Researcher: The target is an HTH arsR-type domain-containing protein from Actinomycetes.

Target sequence: MLRTPTDETRLRILAWLKEPPAAADGVTADAVAERFSLPRPVAVTHLRLLEATGMLRTSRSAGRVRYHRDDVRIAEVARMFEKGW

Starting nanobody, numbered sequentially along the chain: QVQLQESGGGLVQAGSSLRLACAATGSDLMILGVGWYRQAPGKQRGMVAIISFLGGTRYADSVKGRFTISRDNAKNTVYLQMNSLKPEDTATYYCHAYVLELNGNKYRYPSYWGQGTQVTVSS

Co-folded model of the target and the binder:
């Protein structure tokens, strides 16, 4: 049985990343999986979707990927539909 | 492969309520925005209500105070609650969704229309 990611979980991840220390340091996929009680592949899928929009940015150090919130891009994506349909 | 499924239409008397649903199905997707549009015979398709990823809403003047758009992000579903229905609300109602799709390492920002659901309001 595949577990399908939902928009609710992604919105909760974005909200968590507004709060220190996650806002300052970013988070790993393992931290997301632990925080939301998700299988790691499910956490990775959520993060890849958020990164694909530009809502998250990544940094890499010593083989570790951290995800950081990009508030400007989040607002841009939301406004595309308010203006353009 | 994203599919939009509208439901909830029907024939009702004036003053009644209906709730339309637009459910998106597929894997590796995000719903970025959804709108409900309606078209009566011989008329142009017109906006009824829209809701964005962050929850902002807009309504046509003709439905303000009577219709409410909302979403259930756990189900990837958007609803249109239609109260105090009038014969002038009779139309085919369509959902229109902008979606982010992730296919391997490639993302797309397509939009989709549902096939429509009929709402008929008798006096």
């Amino acid at each position: 049985m595949l577990r399908t990611p939902t928009d609710e979980t992604r919105l909760r991840i974005l909200a968590w990343l507004k709060e220190p220390p996650a806002a300052a340091d970013g988070v790993t996929a393992d931290a997301v999986a632990e925080r939301f009680s998700l299988p790691r592949p499910v956490a990775v899928t959520h993060l890849r979707l958020l990164e694909a929009t530009g809502m998250l940015r990544t940094s890499r150090s010593a083989g570790r990927v951290r995800y950081h919130r990009d508030d400007v891009r989040i607002a841009e994506v939301a406004r595309m539909f308010e203006k353009g349909w | 492969q994203v599919q939009l499924q509208e439901s909830g239409g029907g024939l009702v008397q004036a003053g009644s309520s209906l709730r339309l649903a637009c459910a998106a199905t597929g894997s590796d997707l995000m719903i970025l925005g959804v709108g409900w549009y309606r078209q009566a015979p011989g008329k142009q398709r017109g906006m009824v209500a829209i809701i964005s990823f962050l929850g902002g809403t807009r309504y046509a003047d003709s439905v303000k105070g009577r219709f409410t758009i909302s979403r259930d992000n756990a189900k990837n579903t958007v609803y249109l609650q239609m109260n105090s229905l009038k014969p002038e609300d009779t139309a085919t109602y369509y959902c229109h969704a902008y979606v982010l799709e992730l296919n391997g390492n490639k993302y797309r920002y397509p939009s989709y229309w549902g096939q429509g659901t009929q709402v008929t309001v008798s006096s």

Modeller: All structures and binding changes here are computed, reflecting how a prediction rates each variant's interface rather than any measurement.

Researcher: What happens with R to K at position 58, in the binder's CDR2, and S to N at position 111, in CDR3?

Modeller: Predicted affinity rises. R58 has no consistent contact, whereas K58 hydrogen-bonds to the backbone of target K83. Position 111 has no stable contact either way, so the lysine is the likelier contributor, though neither substitution is tested alone. Both carry forward.

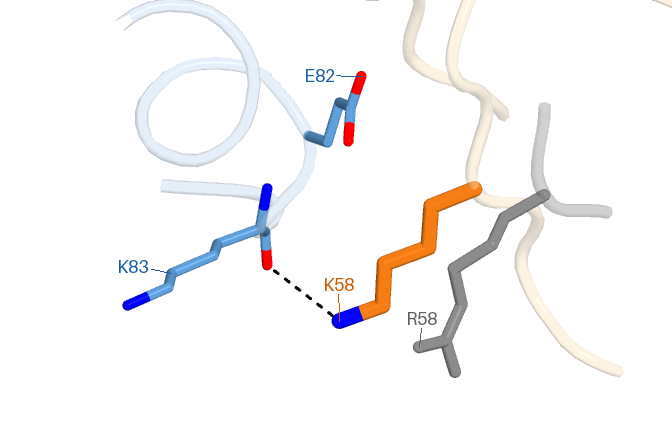
R to K at position 58 near target E82 and K83, with the old side chain gray, the new one orange and target residues blue. The close-ups each come from a single predicted structure, whose polar contacts are dashed; the text goes by what most predictions agree on, which may be fewer bonds.

Researcher: And N to D at position 105 with Y to P at position 109, both in CDR3?

Modeller: This comes out behind the best design so far in the prediction. N105 hydrogen-bonds to target R48, but D105 makes no lasting contact despite its complementary charge. Y109's hydrogen bond to the target's A52 backbone goes too, and proline only grazes target W85. Either loss could matter, and the pair is dropped.

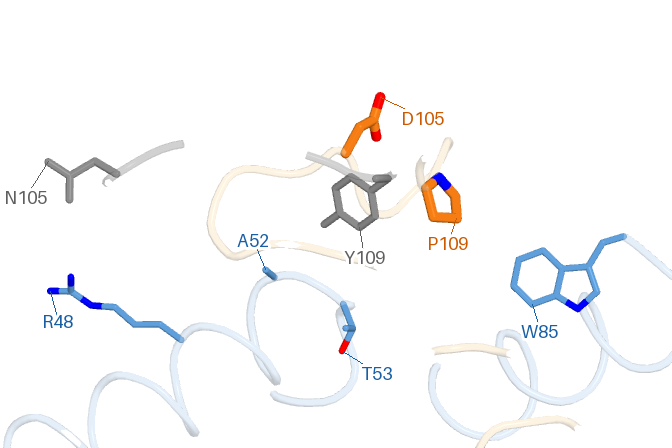
N to D at position 105 and Y to P at position 109, with target R48, A52, T53 and W85.

Researcher: What about L to F at position 29, in CDR1, and L to V at position 100, in CDR3?

Modeller: Together they are predicted to boost binding. Position 29 keeps its backbone hydrogen bond to target R10. The smaller V100 stays against target L49 and trades A52 for T53, which binder L32 now reaches too. The nonpolar side chains may fit this helix better, but the credit can't be divided. Both join the best design so far.

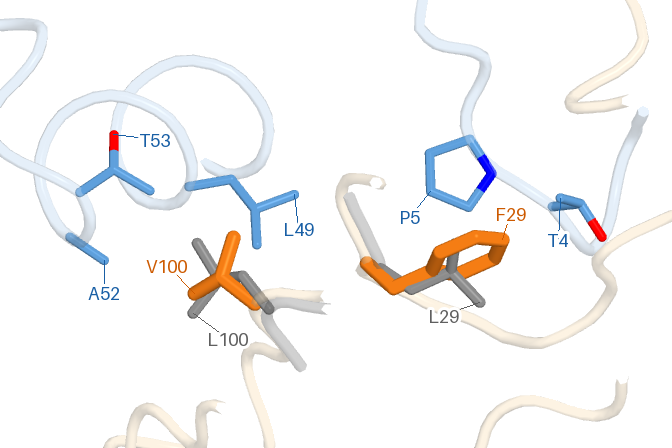
L to F at position 29 and L to V at position 100, with target T4, P5, L49, A52 and T53.

Researcher: How does Y to P at position 109 do alone?

Modeller: Predicted affinity falls sharply, so tyrosine stays. The hydrogen bond to the target's A52 backbone disappears, and binder V100 loses target L49. Proline cannot donate a hydrogen bond and restricts the backbone, so it may also reshape CDR3.

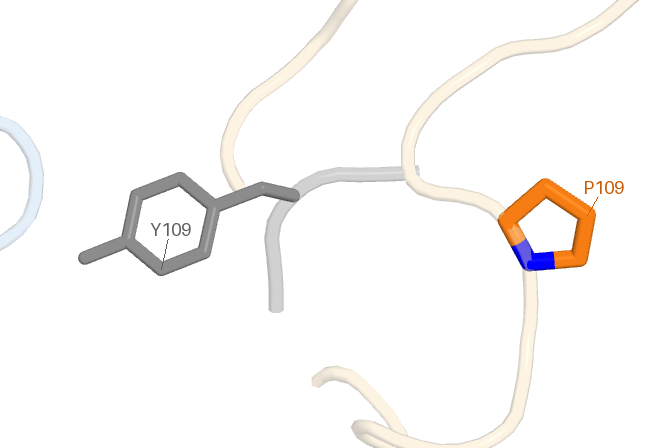
Y to P at position 109, with the old binder laid onto the new pose and no target residue close enough to draw.

Researcher: Take F to W at position 29 with L to S at position 54, in CDR2.

Modeller: Predicted binding is much weaker, and neither is kept. W29 preserves the backbone bond to target R10. L54 rests against target A78, while S54 hydrogen-bonds to target E82 instead. That polar link may be a poor trade for nonpolar contact, though the bulkier tryptophan could also be responsible.

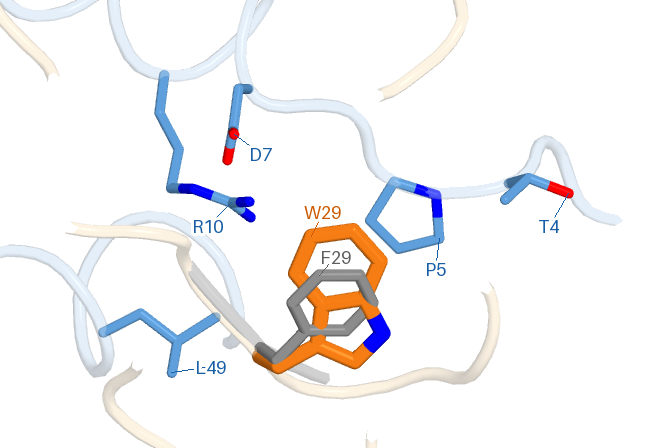
F to W at position 29, with target T4, P5, D7, R10 and L49.

Researcher: What does G to N at position 56, in CDR2, do?

Modeller: It is predicted to diminish binding greatly. Glycine's backbone hydrogen-bonds to target E82, whereas asparagine only brushes A78 and E82. Binder I50 also loses target E82 and W85. Glycine probably permits a close approach or a loop shape that asparagine disfavors, and it stays.

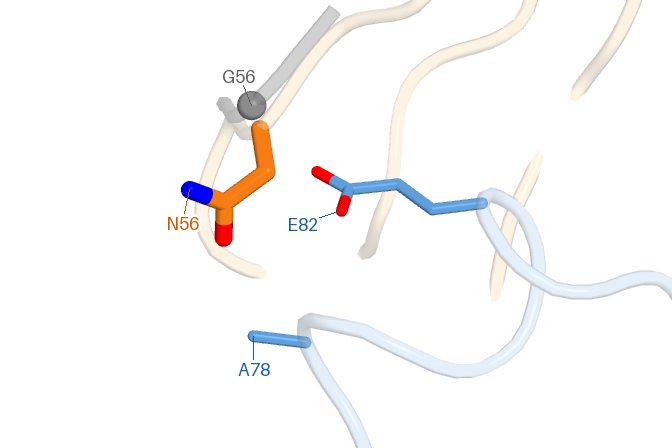
G to N at position 56, with target A78 and E82.

Researcher: And V to W at position 34, in CDR1, with Y to I at position 98, in CDR3?

Modeller: The pair comes out far behind in the prediction and is set aside. Y98 lies against target F81 and W85, but isoleucine reaches only F81. W34 loses even valine's faint contact with W85. A broad ring at 98 may suit those aromatics better, or the tryptophan may crowd the binder itself.

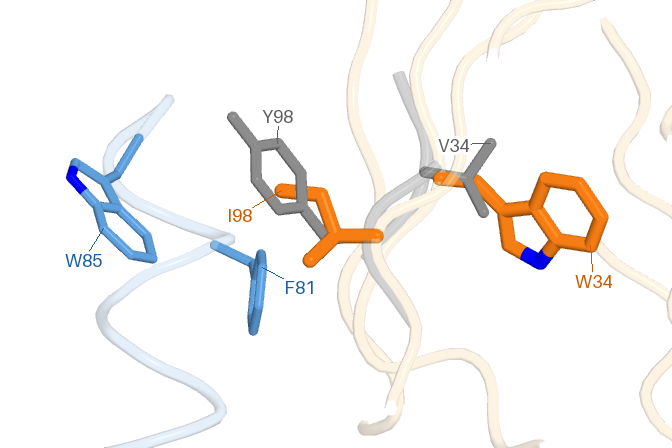
V to W at position 34 and Y to I at position 98, with target F81 and W85.

Researcher: How about S to D at position 27, in CDR1, and I to K at position 50, in CDR2?

Modeller: Predicted affinity falls, so both are dropped. Neither residue at 27 holds onto the target. I50 meets target E82 and W85, while lysine keeps only W85 and forms no salt bridge with E82. A charge may be unwelcome beside that ring, though the aspartate's share is unknown.

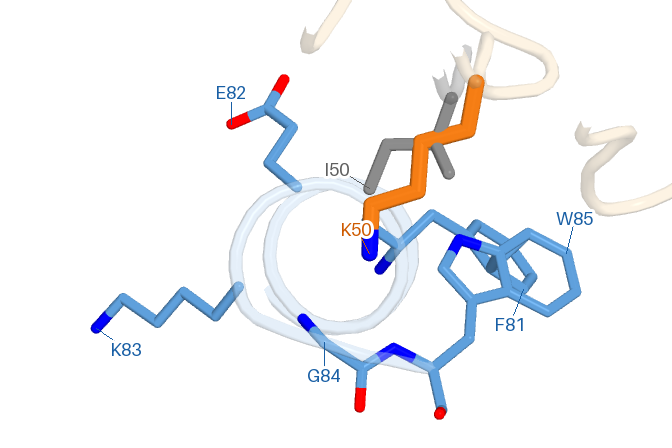
I to K at position 50, with target F81, E82, K83, G84 and W85.

Researcher: What comes of V to M at position 34 with S to N at position 52, in CDR2?

Modeller: Predicted binding is weaker, and neither carries forward. S52 nestles among target A78, F81 and E82, hydrogen-bonding to E82. Asparagine keeps F81 but bonds to the A78 backbone instead, and binder G56 loses its E82 bond too. Serine's size may suit this spot, although M34, which loses valine's light touch on target W85, could contribute.

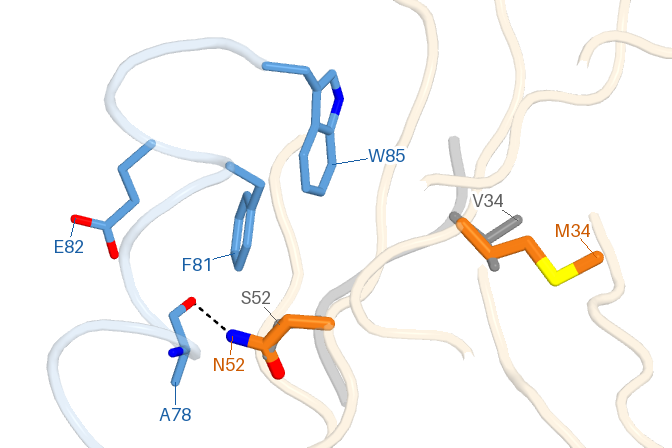
V to M at position 34 and S to N at position 52, with target A78, F81, E82 and W85.

Researcher: Consider G to L at position 35, in CDR1, and F to I at position 53, in CDR2.

Modeller: They are predicted to diminish binding substantially and are discarded. F53 sits against a nonpolar patch of target M55, I74, V77 and A78, whereas isoleucine only skims L11 and V77. Position 35 is marginal to target W85 either way. Leaving that patch underfilled is a plausible cause, but it isn't isolated.

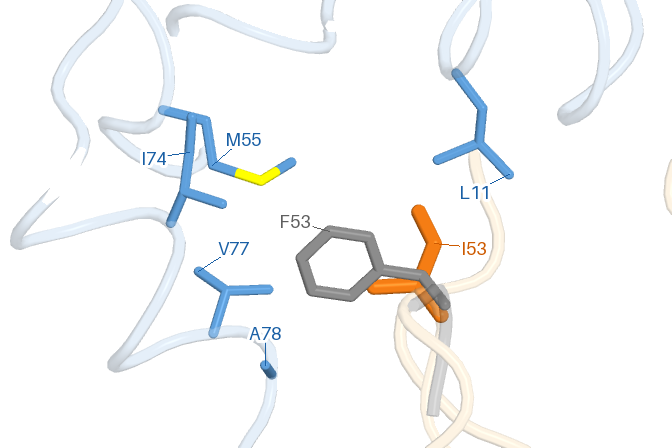
F to I at position 53, with target L11, M55, I74, V77 and A78.

Researcher: And N to E at position 105?

Modeller: Predicted affinity is essentially unchanged. In the best design so far, N105 now only grazes target R48, and glutamate does the same, without forming a salt bridge. An opposite charge nearby seems to add little by itself. Asparagine stays.

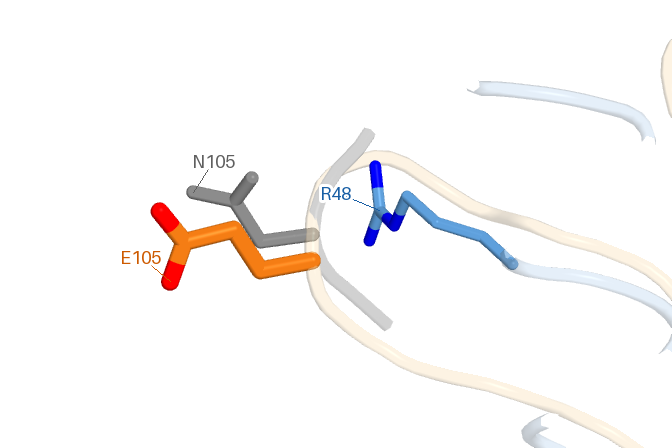
N to E at position 105, with target R48.

Researcher: What about G to N at position 26 and G to S at position 35, both in CDR1?

Modeller: Predicted affinity drops steeply, so both glycines remain. G26's backbone hydrogen bond to target T4 is lost, as is G35's slight contact with target W85. Binder I50 and G56 also let go of target E82. Either new side chain might shift how the binder sits.

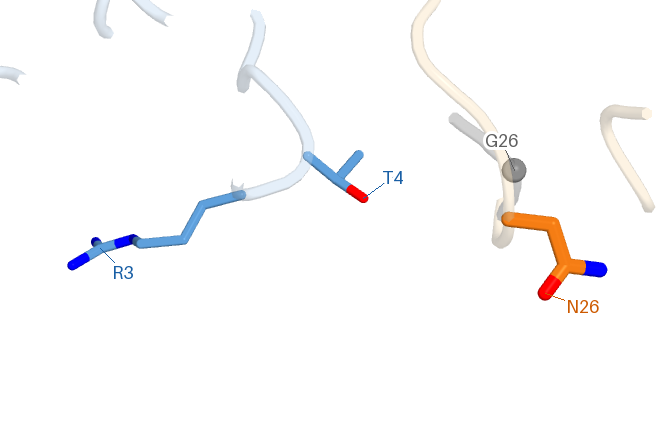
G to N at position 26, with target R3 and T4.

Researcher: How do K to S at position 58 and Y to M at position 107, in CDR3, fare?

Modeller: They come out well behind in the prediction and are not kept. Serine bonds to the target's E82 backbone, giving up lysine's hold on K83. Y107 hydrogen-bonds to target R48 and leans on R48 and A52, while methionine retains only A52. Binder S52 also loses its bond to target E82. This design can't separate the two effects.

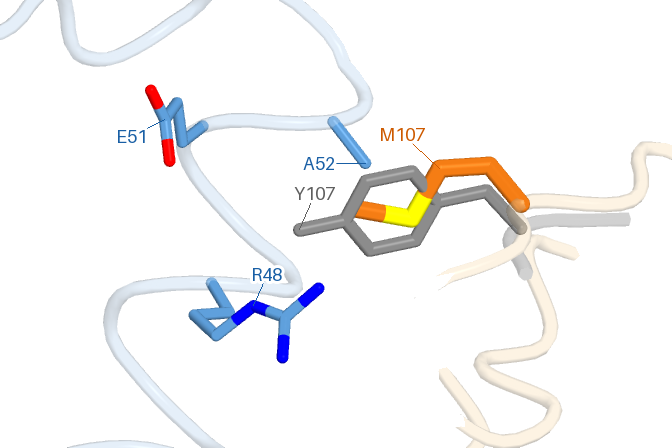
Y to M at position 107, with target R48, E51 and A52.

Researcher: And L to N at position 32, in CDR1, with I to T at position 50?

Modeller: Predicted binding is far weaker, and both are dropped. L32 spans target T53 and F81, but asparagine hardly reaches T53. Threonine at 50 keeps target W85 and loses E82. Both substitutions put polar groups by the target's aromatic patch, which probably prefers hydrocarbon.

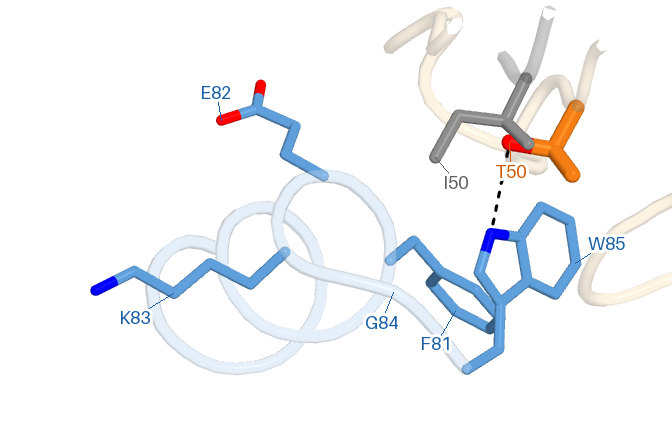
I to T at position 50, with target F81, E82, K83, G84 and W85.

Researcher: What happens with F to Q at position 29 and G to I at position 33, in CDR1?

Modeller: The design comes out far behind in the prediction and is discarded. It has no reliably placed complex, so its contacts can't be read. Beforehand, F29's backbone bonds to target R10, and G33 lightly touches target F81 and W85. Crowding at 33 or losing the ring at 29 are only guesses.

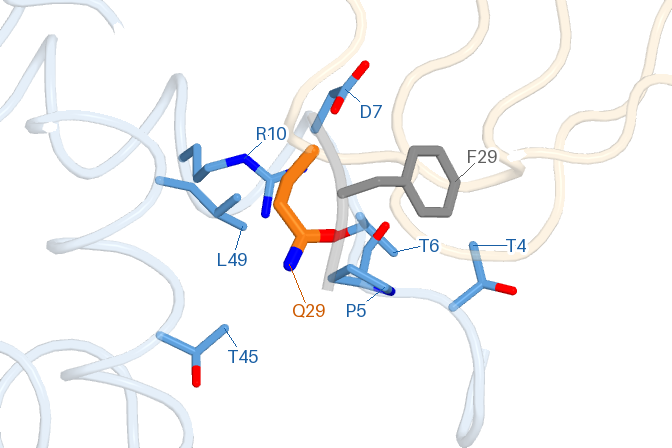
F to Q at position 29, with the variant laid onto the earlier design's pose near target T4, P5, D7, R10 and L49.

Researcher: What about Y to S at position 107?

Modeller: Predicted affinity rises, and this becomes the best design so far. Serine gives up tyrosine's hydrogen bonds to target R48 and only brushes A52. Target L49 gains binder M30 and loses V100. These contacts don't readily explain the gain, but tyrosine's bonds appear dispensable. That suggests the earlier drop with M107 came from the methionine itself or from losing K58.

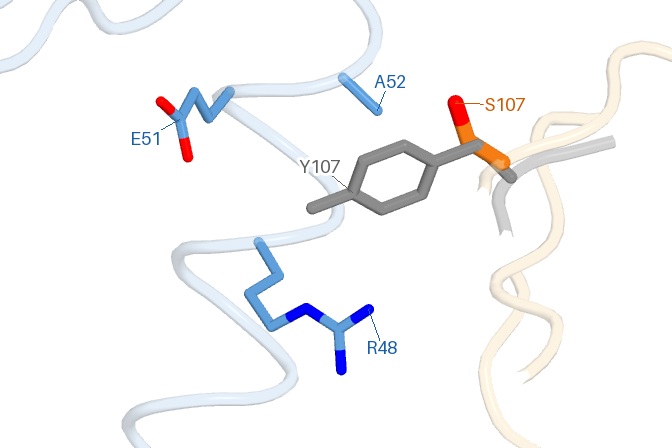
Y to S at position 107, with target R48, E51 and A52.

Researcher: And V to M at position 34 with N to D at position 105?

Modeller: This pair is predicted to diminish binding markedly, so neither is kept. M34 loses valine's slight contact with target W85, and D105, like asparagine, only skims target R48. Binder Y37 and K58 lose their hydrogen bonds to target W85 and K83. Every design enlarging V34 falls behind in the prediction, hinting at crowding, but each carries another substitution.

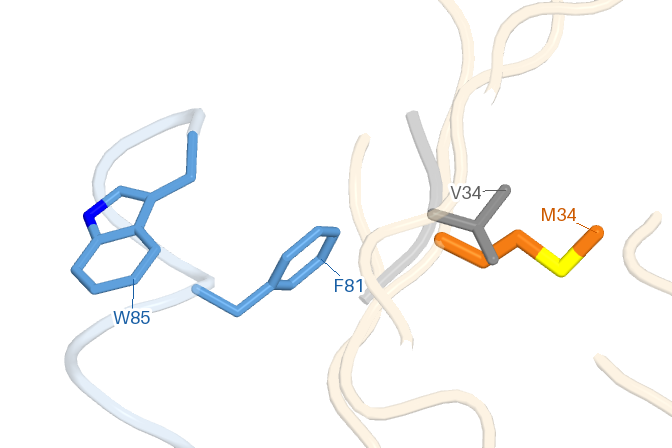
V to M at position 34, with target F81 and W85.

Researcher: How does G to M at position 33 do?

Modeller: Predicted affinity falls a long way, and glycine stays. Methionine presses against target F81 and W85, which glycine only grazes, but binder L32 loses F81 and Y37 loses its bond to W85. The side chain probably takes up room those rings need, which would also fit the design with isoleucine here.

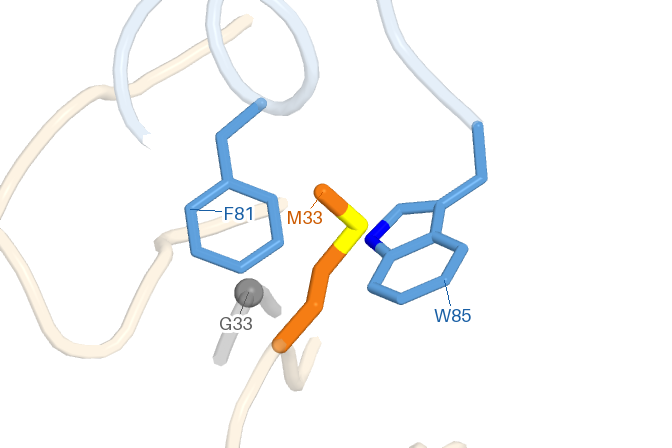
G to M at position 33, with target F81 and W85.

Researcher: Which design is best overall?

Modeller: The one combining L to F at position 29, R to K at 58, L to V at 100, Y to S at 107 and S to N at 111. Its predicted binding is much stronger than the starting design's, and its interface is modelled with confidence.

Final sequence: QVQLQESGGGLVQAGSSLRLACAATGSDFMILGVGWYRQAPGKQRGMVAIISFLGGTKYADSVKGRFTISRDNAKNTVYLQMNSLKPEDTATYYCHAYVVELNGNKSRYPNYWGQGTQVTVSS

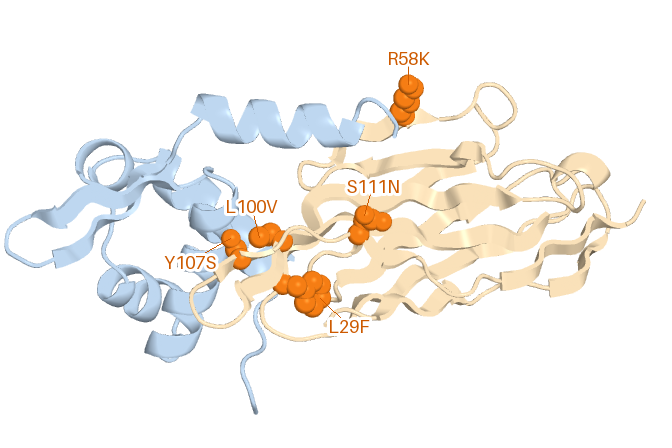
The whole final complex, with the target pale blue, the binder pale orange and side chains that differ from the start as orange spheres.

Researcher: What does this target want from a binder?

Modeller: The predictions favor nonpolar side chains on its nonpolar patches: binder F53 against target M55, I74, V77 and A78, with L54 on A78, and binder L32, I50 and Y98 around target F81 and W85. Binder M30, V100 and L102 cover the helix bearing target L49 and T53. The main polar links run from binder S52 and G56 to target E82, K58 to the K83 backbone, Y37 and H96 to W85, and Y109 to the A52 backbone. Binder F29's backbone and framework R71, N73 and N76 hold target D7, E8 and R10.

Single substitutions give the firmest guidance: the predictions favor glycine at binder positions 33 and 56, serine over tyrosine at 107, and tyrosine over proline at 109. Paired substitutions argue more tentatively against bulk at 34 and 35, polar side chains at 32, 50 and 54, and shrinking the rings at 53 and 98. An acid at 105 brings no predicted benefit, despite target R48 nearby.